The surface that the binder covers on (S)-2-haloacid dehalogenase 4A from Thermaceae has two parts. One is a helical patch displaying methionine, leucine, valine and aromatic side chains. The other is a neighbouring set of loops, more polar, with histidine, asparagine and arginine.

The target sequence, which may be one domain of the enzyme, is: MKRAVLFDVGDTLILGHPKFWLWPLLHERGIAGKADTSRLMEAVMAAYRVYNERHMQATTVETALPVWADFHLTLLSGIGLGEHAEEIVGFLRDNWQNPKVWPLTPGAKEVLGELKGRGYKLGVVSNWDALLPGVLEATGLAPYFDFVAASALVGAAKPDPRIFRVVLEGLGVEPHQALHVGDSPDDLGGAAAAGVEAVLFDPYRRNPEALHELWGVLERLEA

The starting design is a helical minibinder of 87 residues: MSNYEVLLELVRKMPPYERRRFDELADELAEVEARGDSPENQARIRDIKWEIVDLLLEYYIQYNREHGGVPQFGNLFDLVDRYRRER

This is the structural model for those sequences.
């Protein structure tokens, strides 16, 4: 019998796909046509390298904001938009607590509310820097969660099972009593290594074997 | 391993529904590029290219984890067009 549900944040509760935040921002500034999309994958990988190498040391807001700034500078420079990067980075730094910066997956608050109303304990398991608690507050998601594990604050990142064990301990549940909902192989691998059942979530509807709507979590719990 | 061989490996990891979408986007890109330089066509080309990259990105990240590095795709969309022609 499940007593807890664990959630990833990126592309599970908050939509991280560039079409929801970056593309509109570039269009609003009239610079989307200047981007060199042929280099976008390399630019994203370079930006992820900056983030992955530094996010675990970003244990405060003051240390996390520069990491986010360098992520975006690297990405934008890599696609030929470096001269615009300071404005965009400045906007994101000034607005990181604005919920419009963090678009929610449809149904996120409603499903979390329903799960709480049914008595489930709720946890977050996310590879994220110290901004995560503030992001959860800014988006209104924080009141739903009984325990939040951001990798930088815990000292372990998915697929390392330790981040799951920290959340299970914090919730006071055994691994078999939890269901993890995440969008990536790191979610599945980390959960499995911790003895936690996982379900794949895909808000972009590309994977027919994944849940595509958060309401499907309730159906999975009843099966 | 050539850049083209790496692209093929990324596409092979896609489940069938995702590979169909990739194939459709590759075909559409070639069709829209053949129509000329209207603002509408250029906007569609940009959207297709971003969606192609989005489909590849997870497998590109996975390739990096498996091999300790990733190739520099200097002409990604030329490789996508080659894939389209040869499949």
């Amino acid at each position: 019998m499940k007593r807890a549900v664990l959630f990833d944040v990126g592309d599970t509760l908050i939509l991280g796909h560039p079409k929801f935040w970056l593309w509109p921002l570039l269009h609003e500034r009239g610079i989307a046509g200047k981007a060199d999309t042929s280099r976008l994958m390399e630019a994203v990988m370079a930006a992820y390298r900056v983030y992955n190498e530094r996010h675990m040391q970003a244990t405060t807001v003051e240390t996390a904001l520069p990491v986010w700034a360098d992520f975006h500078l690297t990405l934008l420079s890599g696609i030929g938009l470096g001269e615009h990067a300071e404005e965009i980075v400045g906007f994101l730094r000034d607005n990181w607590q604005n919920p419009k910066v963090w678009p929610l997956t449809p149904g996120a608050k409603e499903v979390l509310g329903e799960l709480k109303g049914r008595g489930y304990k709720l946890g977050v398991v996310s590879n994220w820097d110290a901004l995560l608690p503030g992001v959860l507050e800014a988006t209104g998601l924080a009141p739903y969660f009984d325990f939040v594990a951001a990798s930088a604050l815990v000292g372990a990142a998915k697929p390392d099972p330790r981040i799951f064990r920290v959340v299970l301990e914090g919730l006071g549940v055994e691994p078999h009593q939890a269901l993890h909902v995440g969008d990536s192989p790191d979610d599945l691998g980390g959960a499995a290594a911790a003895g936690v059942e996982a379900v794949l979530f895909d808000p972009y509807r590309r994977n027919p074997e994944a849940l595509h709507e958060l309401w499907g979590v309730l159906e999975r719990l009843e099966a | 391993m050539s850049n083209y061989e790496v692209l093929l490996e990324l596409v092979r990891k896609m489940p069938p529904y995702e590979r169909r979408r990739f194939d459709e986007l590759a075909d559409e890109l070639a069709e829209v590029e053949a129509r000329g330089d209207s603002p509408e066509n250029q906007a569609r080309i940009r959207d297709i290219k971003w969606e192609i990259v989005d489909l590849l990105l997870e497998y590109y990240i996975q390739y990096n984890r498996e091999h300790g590095g990733v190739p520099q795709f200097g002409n990604l969309f030329d490789l996508v067009d080659r894939y389209r022609r040869e499949r």

All structures and binding outcomes described here are computational estimates, and none has been measured.

At the start, the binder's third helix supplies most of the interface. Its Trp50, Val53, Leu56, Leu57, Tyr60 and Ile61 face the helical patch, and their spacing is the usual way to put a nonpolar stripe along one side of a helix. Phe73 in the following loop and Leu76 and Phe77 in the fourth helix extend that face. Every change is made in the binder, and each variant is built on the running best and compared with it, beginning with the starting design.

Taken alone, p.Lys49Glu may well leave predicted binding about as tight as that of the start. Lys49, in the third helix, rests against the target's Thr37, and glutamate forms a hydrogen bond to the same threonine. Reversing the charge and adding this bond bring no evident net benefit, so lysine stays.

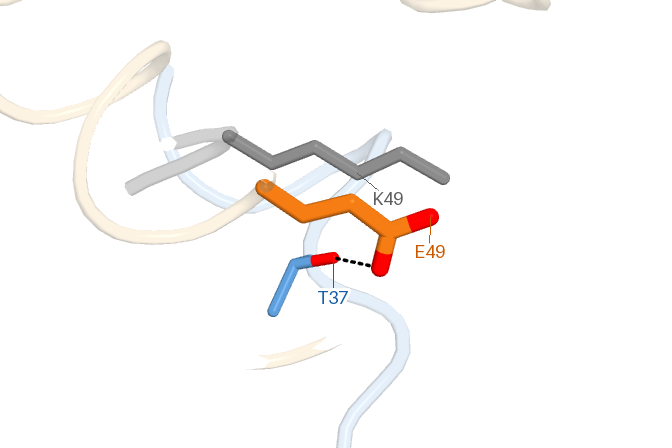
The p.Lys49Glu change beside target Thr37, with the old side chain in gray, the new one in orange and the target in blue. Each close-up shows one of several predicted models, with close polar atoms joined by dashes; some don't hold up in repeat predictions, and the text doesn't count them.

With p.Arg46Ser and p.Tyr59Asn together, predicted affinity rises far above the running best. Both positions are in the third helix. Arg46 lies against the target's Trp23, whereas the small serine only grazes Trp23, Ala32 and Gly33. Neither residue at 59 holds a steady contact with the target. Elsewhere, binder Leu57 gains contact with target Met41, and binder Tyr17 loses a hydrogen bond to target Asn207. Removing bulk may let the helix settle better, but neither change can be credited separately. Both are carried forward.

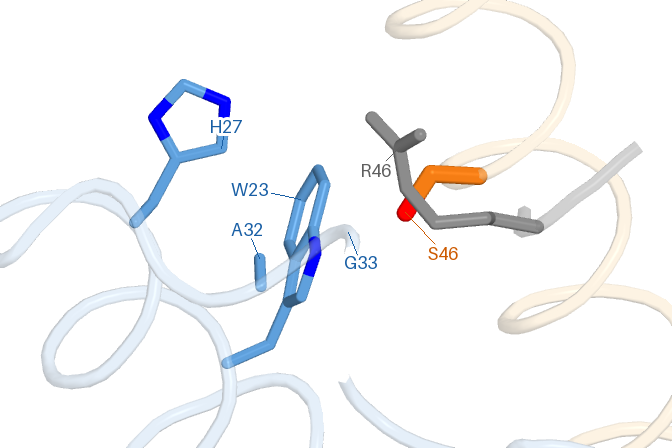
The p.Arg46Ser change, with target Trp23, His27, Ala32 and Gly33.

The sequence containing p.Tyr17Glu, p.Ser46Asn, p.Glu58Pro and p.Leu76Phe is predicted to bind more loosely. In the second helix, Glu17 gives up the tyrosine's contacts with the target loop from Arg206 to Pro208. Asn46 meets target Gly33, and Phe76 keeps target Met41 but loses Ser38. Pro58 removes a negative charge from near target Asp11 and lies against His17 and Tyr204. Polar contacts appear elsewhere, while binder Leu56 and Ile61 lose target Met41 and Met45 respectively. The lost packing may outweigh the gains, though no single change can be blamed, and none is kept.

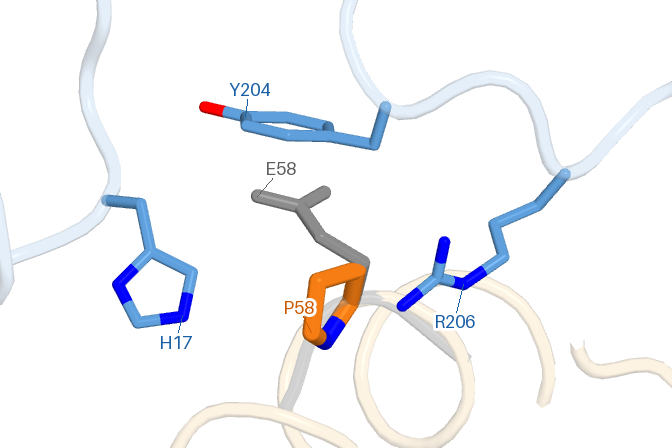
The p.Glu58Pro change near target His17, Tyr204 and Arg206, with the old binder laid onto the new pose.

On its own, p.Tyr60Ile is expected to make binding far weaker than that of the running best. Tyr60, in the third helix, spans the target's Met41, Glu42 and Met45, while isoleucine reaches only Met41. Methionine packs well against aromatic rings, and a short, branched side chain probably cannot cover the same surface, however hydrophobic it is. Tyrosine stays.

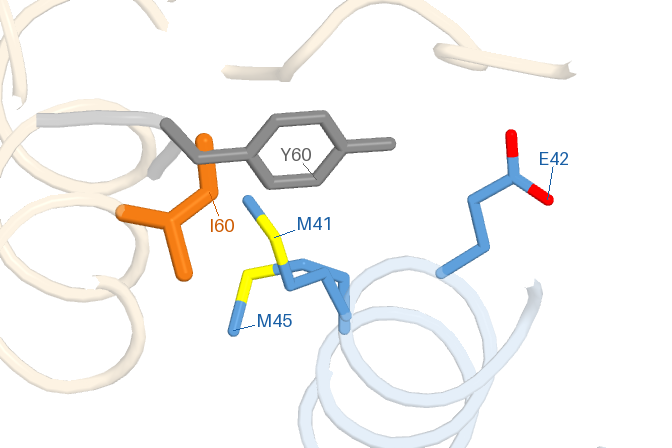
The p.Tyr60Ile change, with target Met41, Glu42 and Met45.

For the variant combining p.Tyr17Trp, p.Lys49Asn, p.Asp54Glu and p.Phe73Tyr, computed affinity sinks far below the running best. Trp17 touches target Asn207 and Pro208 but lacks the tyrosine's hydrogen bonds to the backbone of that loop. Glu54, in the third helix, remains against target His17 and Lys19 but loses the aspartate's hydrogen bonds to His17 and Arg206. Asn49, like lysine, only brushes target Thr37, and Tyr73 adds contact with target Glu42. The lost hydrogen bonds are a possible cause, not an isolated one, and the set is dropped.

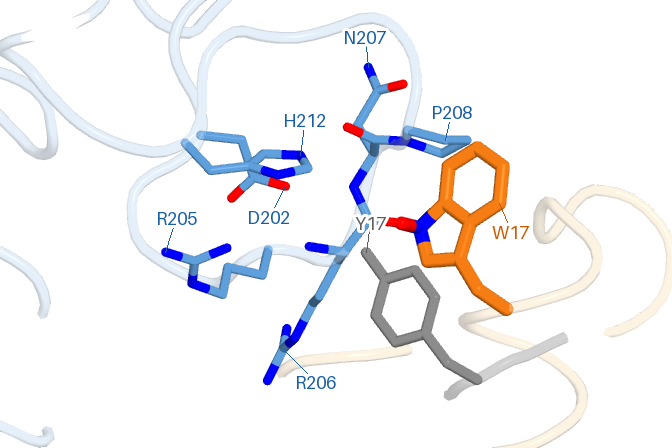
The p.Tyr17Trp change among target residues including Arg205, Arg206, Asn207 and Pro208.

The sequence carrying p.Lys49Gln and p.Tyr60Met binds much more loosely in the prediction and is set aside. Gln49 gains a hydrogen bond to target Thr37. Met60 reaches both target Met41 and Met45 but not Glu42, and binder Leu57 slips off Met41. Together with the isoleucine result, this suggests that reach alone does not replace the broad tyrosine ring, although the glutamine may contribute to the loss.

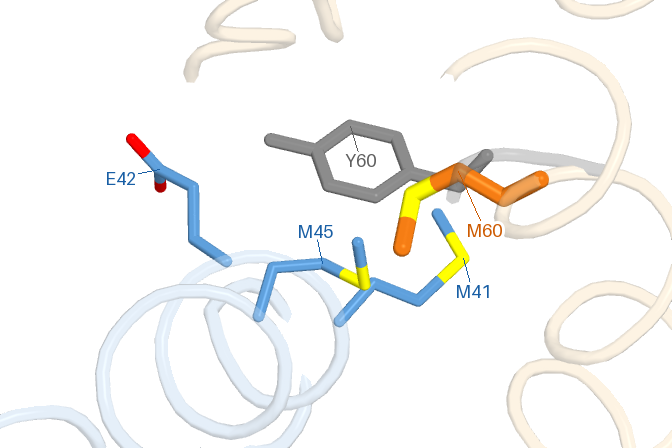
The p.Tyr60Met change, with target Met41, Glu42 and Met45.

Taken together, p.Leu56Met, p.Gly74Glu, p.Leu76Val and p.Phe77Val give a variant expected to bind far less tightly than the running best. Met56 keeps the leucine's contact with target Met41, and Glu74 in the loop loses the glycine's faint touch on target Ser38. In the fourth helix, Leu76 and Phe77 between them cover target Thr37, Ser38 and Met41, but Val76 only skims Ser38 and Val77 has no lasting contact. The valines are plausibly too short to cover this edge of the patch. All four changes are discarded.

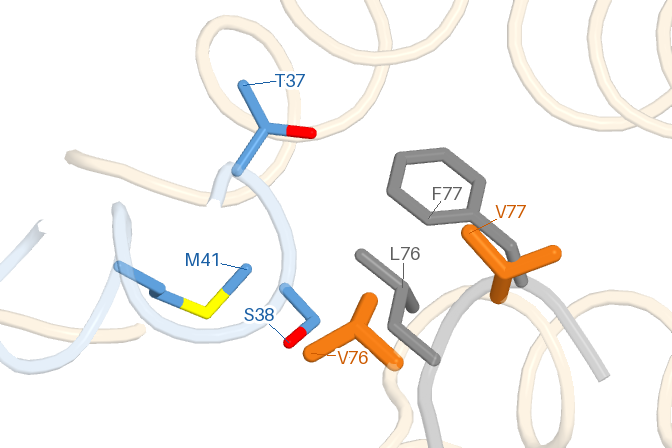
The p.Leu76Val and p.Phe77Val changes, with target Thr37, Ser38 and Met41.

With p.Pro15Trp, p.Glu18Phe, p.Asp54Gln and p.Tyr60Leu, predicted affinity falls far below the running best. Before the changes, binder Pro15, in a loop, and Glu18, in the second helix, both touch target Arg206, with Glu18 forming a salt bridge. Asp54 hydrogen-bonds to target His17, and Tyr60 covers the target methionines. The variant cannot be placed reliably on the target, so its contacts are unknown. Losing Tyr60 again is a reasonable suspect, and nothing is retained.

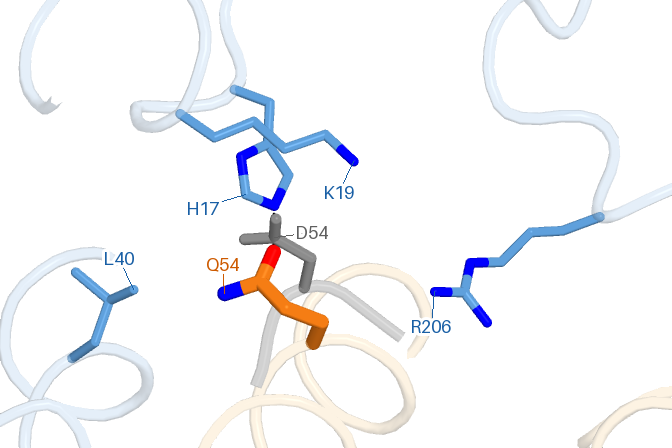
The p.Asp54Gln change, with target His17, Lys19, Leu40 and Arg206.

The sequence containing only p.Tyr17Asp is predicted to bind more tightly and becomes the running best. Tyr17 hydrogen-bonds to the backbone of target Arg206 and Asn207 and lies against Arg206 and Pro208, yet aspartate makes no stable contact at all. The contacts do not explain the gain. A negative charge may suit this arginine-bearing loop, in which case any similar benefit of the earlier glutamate could be hidden by its companion changes.

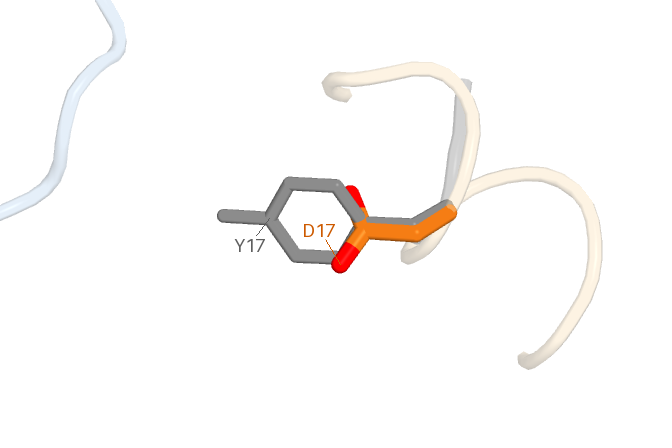
The p.Tyr17Asp change, with the old binder laid onto the new pose and no target residue close enough to be drawn.

As a group, p.Lys49Gln, p.Asn59Tyr, p.Arg65His and p.Pro71Tyr are expected to weaken binding greatly. Gln49 again hydrogen-bonds to target Thr37. Asn59, which in the running best now hydrogen-bonds to target Arg206, gives way to a tyrosine that only leans on it. His65, in the third helix, loses the arginine's slight contact with target Asp183 and Ser184, and loop position 71 still just brushes target Glu42. A small polar residue may be preferable at 59, though this variant cannot establish that. The running best is unchanged.

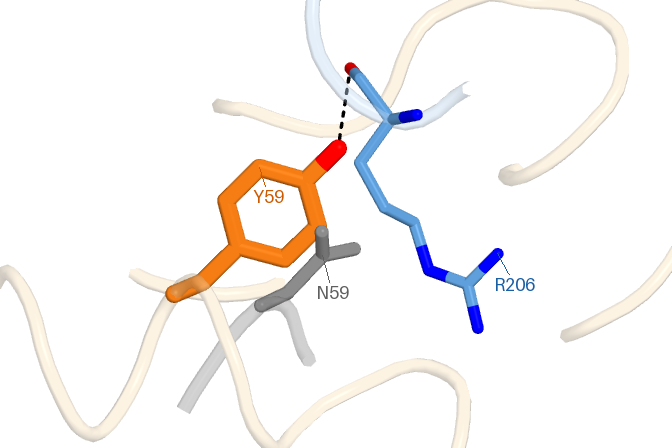
The p.Asn59Tyr change beside target Arg206.

The p.Asp54Leu variant's modelled affinity rises above the running best. Here Asp54 forms a salt bridge with target Lys19 and a hydrogen bond to Trp23. Leucine instead nestles among target His17, Pro18, Lys19, Trp23 and Leu40, with a backbone hydrogen bond to His17. A carboxylate must shed water to enter an interface, and its polar bonds may not repay that cost among so many rings and aliphatic groups. Leu54 is carried forward.

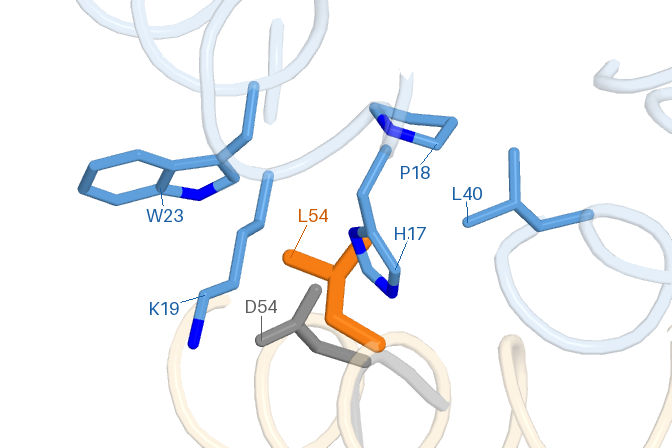
The p.Asp54Leu change, with target His17, Pro18, Lys19, Trp23 and Leu40.

The sequence with p.Ser46His is computed to bind more loosely. Serine hardly meets target Ala32 and Gly33, whereas histidine sits against Gly33. Binder Arg65 gains a salt bridge to target Asp183, but binder Pro15 loses target Arg205, and binder Leu55 loses its backbone hydrogen bond to Arg206. Arginine, asparagine and histidine at 46 all occur in designs that trail their serine counterparts, which suggests that bulk here disturbs the seating of the helix. Serine stays.

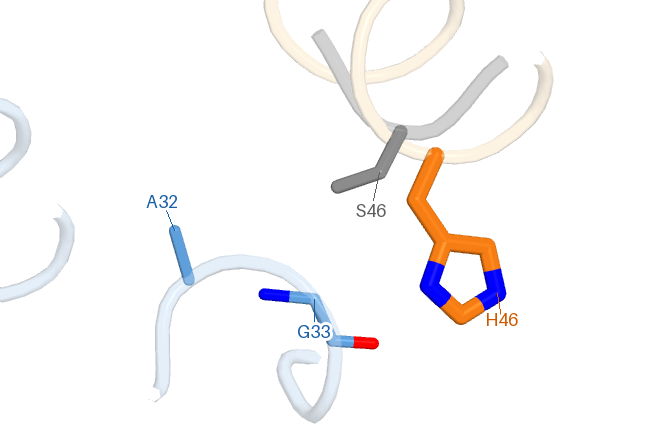
The p.Ser46His change, with target Ala32 and Gly33.

Taken alone, p.Val53Ala may well leave predicted binding as tight as that of the running best. Valine, in the third helix, contacts target Thr37 and Leu40, and alanine keeps only Leu40. The contact with threonine seems to be worth little, but with no gain from the change, valine remains.

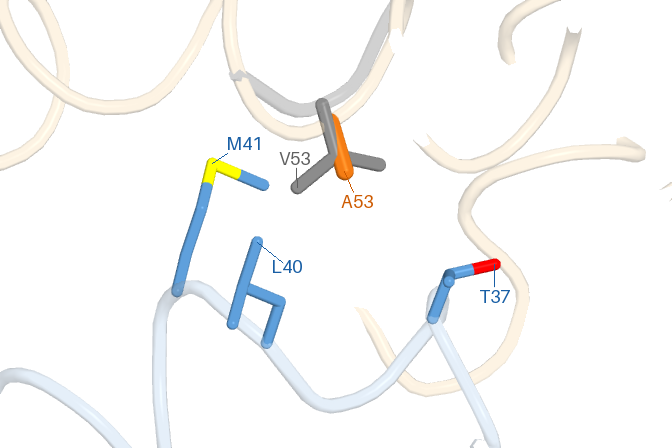
The p.Val53Ala change, with target Thr37, Leu40 and Met41.

The p.Glu58Thr variant's computed affinity stays about level with the running best. Both side chains lie against target Tyr204 and Arg206. Threonine adds a hydrogen bond to target His17, while binder Pro15 loses contact with target Arg205. As at position 49, an extra hydrogen bond need not pay, perhaps because it only replaces one to water. The change is not kept.

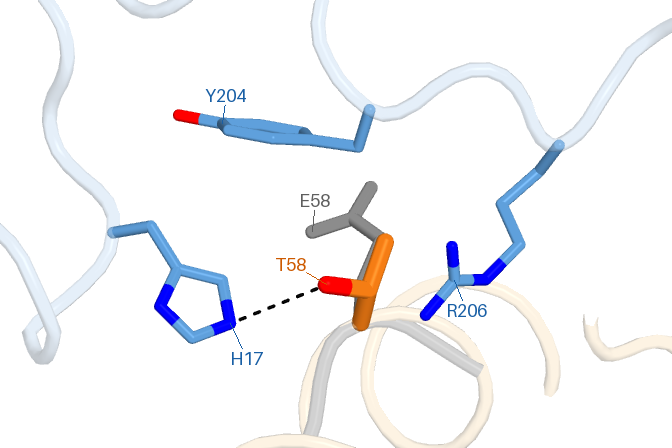
The p.Glu58Thr change, with target His17, Tyr204 and Arg206.

The sequence containing p.Leu54Asp and p.Gln72Pro binds more loosely in the prediction. Aspartate touches target Lys19 and hydrogen-bonds to Trp23, but gives up the leucine's contacts with His17, Pro18 and Leu40. In the binder's loop, Pro72 meets target Glu42 just as glutamine does. The reversal at 54 is the likelier cause, since the opposite change helps on its own. Neither is adopted.

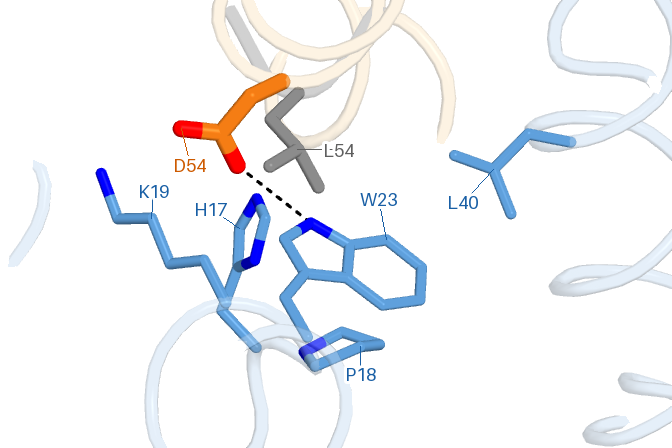
The p.Leu54Asp change, with target His17, Pro18, Lys19, Trp23 and Leu40.

In combination, p.Leu54Phe, p.Glu58Pro, p.Asn59Ser and p.Pro71Val are expected to give tighter binding than the running best. Phe54 keeps all the leucine's partners and offers them an aromatic ring. Pro58 adds target His17 to its contacts with Tyr204 and Arg206, Ser59 preserves the hydrogen bond to Arg206, and Val71 lightly touches target Glu42. Binder Asp17 and Glu18 also gain salt bridges to target Arg205. Proline usually strains a helix, and Pro58 appears in both a losing and a winning combination, so its own effect is unresolved. All four changes are carried forward and share the credit.

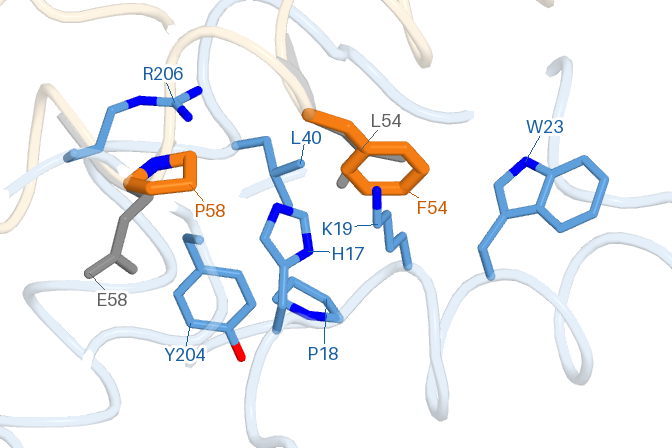
The p.Leu54Phe and p.Glu58Pro changes, with target His17, Pro18, Lys19, Trp23, Leu40, Tyr204 and Arg206.

With p.Lys49Met and p.Phe54Ser, predicted affinity sinks below the running best. Met49 makes fuller contact with target Thr37 than lysine does. Ser54 has a hydrogen bond to target Trp23 and a backbone hydrogen bond to Lys19, but none of the phenylalanine's packing. As with aspartate, a short polar side chain probably leaves this pocket underfilled. Both changes are dropped.

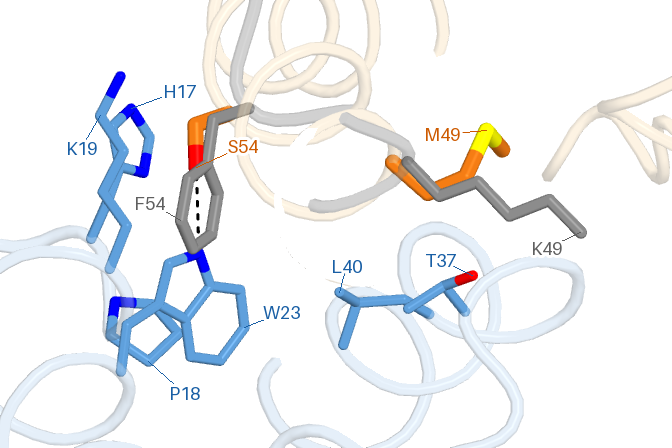
The p.Phe54Ser and p.Lys49Met changes, with target His17, Pro18, Lys19, Trp23, Thr37 and Leu40.

The sequence containing p.Phe54His is predicted to bind with roughly unchanged tightness. Histidine keeps the backbone hydrogen bond to target His17 and lies against His17, Lys19 and Trp23, though it loses Pro18 and Leu40. A polar ring apparently serves about as well as a nonpolar one, so shape may matter here alongside hydrophobicity. Phenylalanine stays.

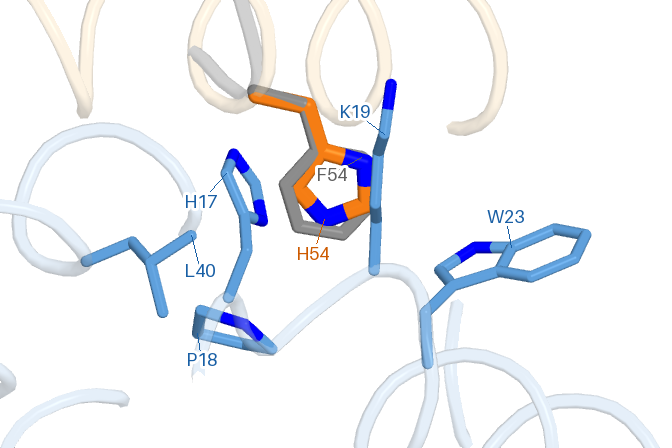
The p.Phe54His change, with target His17, Pro18, Lys19, Trp23 and Leu40.

The best design of the series differs from the start by p.Tyr17Asp, p.Arg46Ser, p.Asp54Phe, p.Glu58Pro, p.Tyr59Ser and p.Pro71Val. It is predicted to bind far more tightly than the start, and its interface is modelled with confidence.

Its sequence is: MSNYEVLLELVRKMPPDERRRFDELADELAEVEARGDSPENQARISDIKWEIVFLLLPSYIQYNREHGGVVQFGNLFDLVDRYRRER

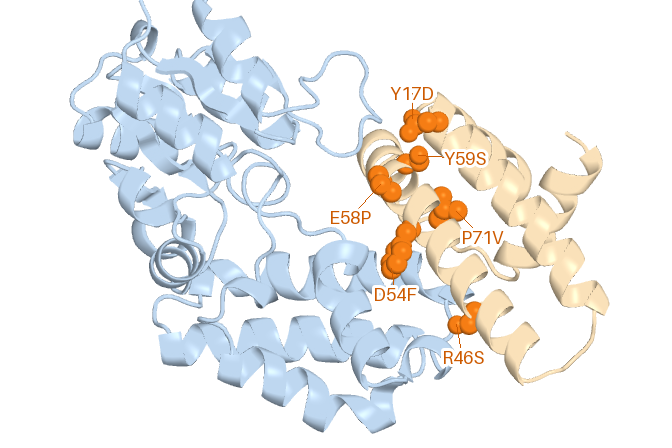
The whole final complex, with the target in pale blue, the binder in pale orange and the side chains that differ from the start as orange spheres.

Against this target, the predictions favor a largely nonpolar helix face laid across the helical patch. Binder Trp50, never varied, lies among target Trp23, Leu26 and Leu40, and binder Leu56, Leu57 and Phe73 gather around target Met41. Position 54 does best with leucine or a ring such as phenylalanine or histidine, set against target His17, Lys19 and Trp23. Position 60 favors tyrosine across target Met41 and Met45, and large nonpolar residues at 76 and 77 appear useful near target Ser38.

Toward the target's Arg205 and Arg206, the favored design is polar, with acidic residues at 17 and 18 and a small hydrogen-bonding residue at 59, although only Asp17 has support from a single change. Position 46 seems best kept small, while 49 tolerates glutamate, 53 alanine and 58 threonine. The predictions argue against replacing Tyr60, putting aspartate or serine at 54, shortening 76 and 77 together, and assuming that an added hydrogen bond will make up for lost packing.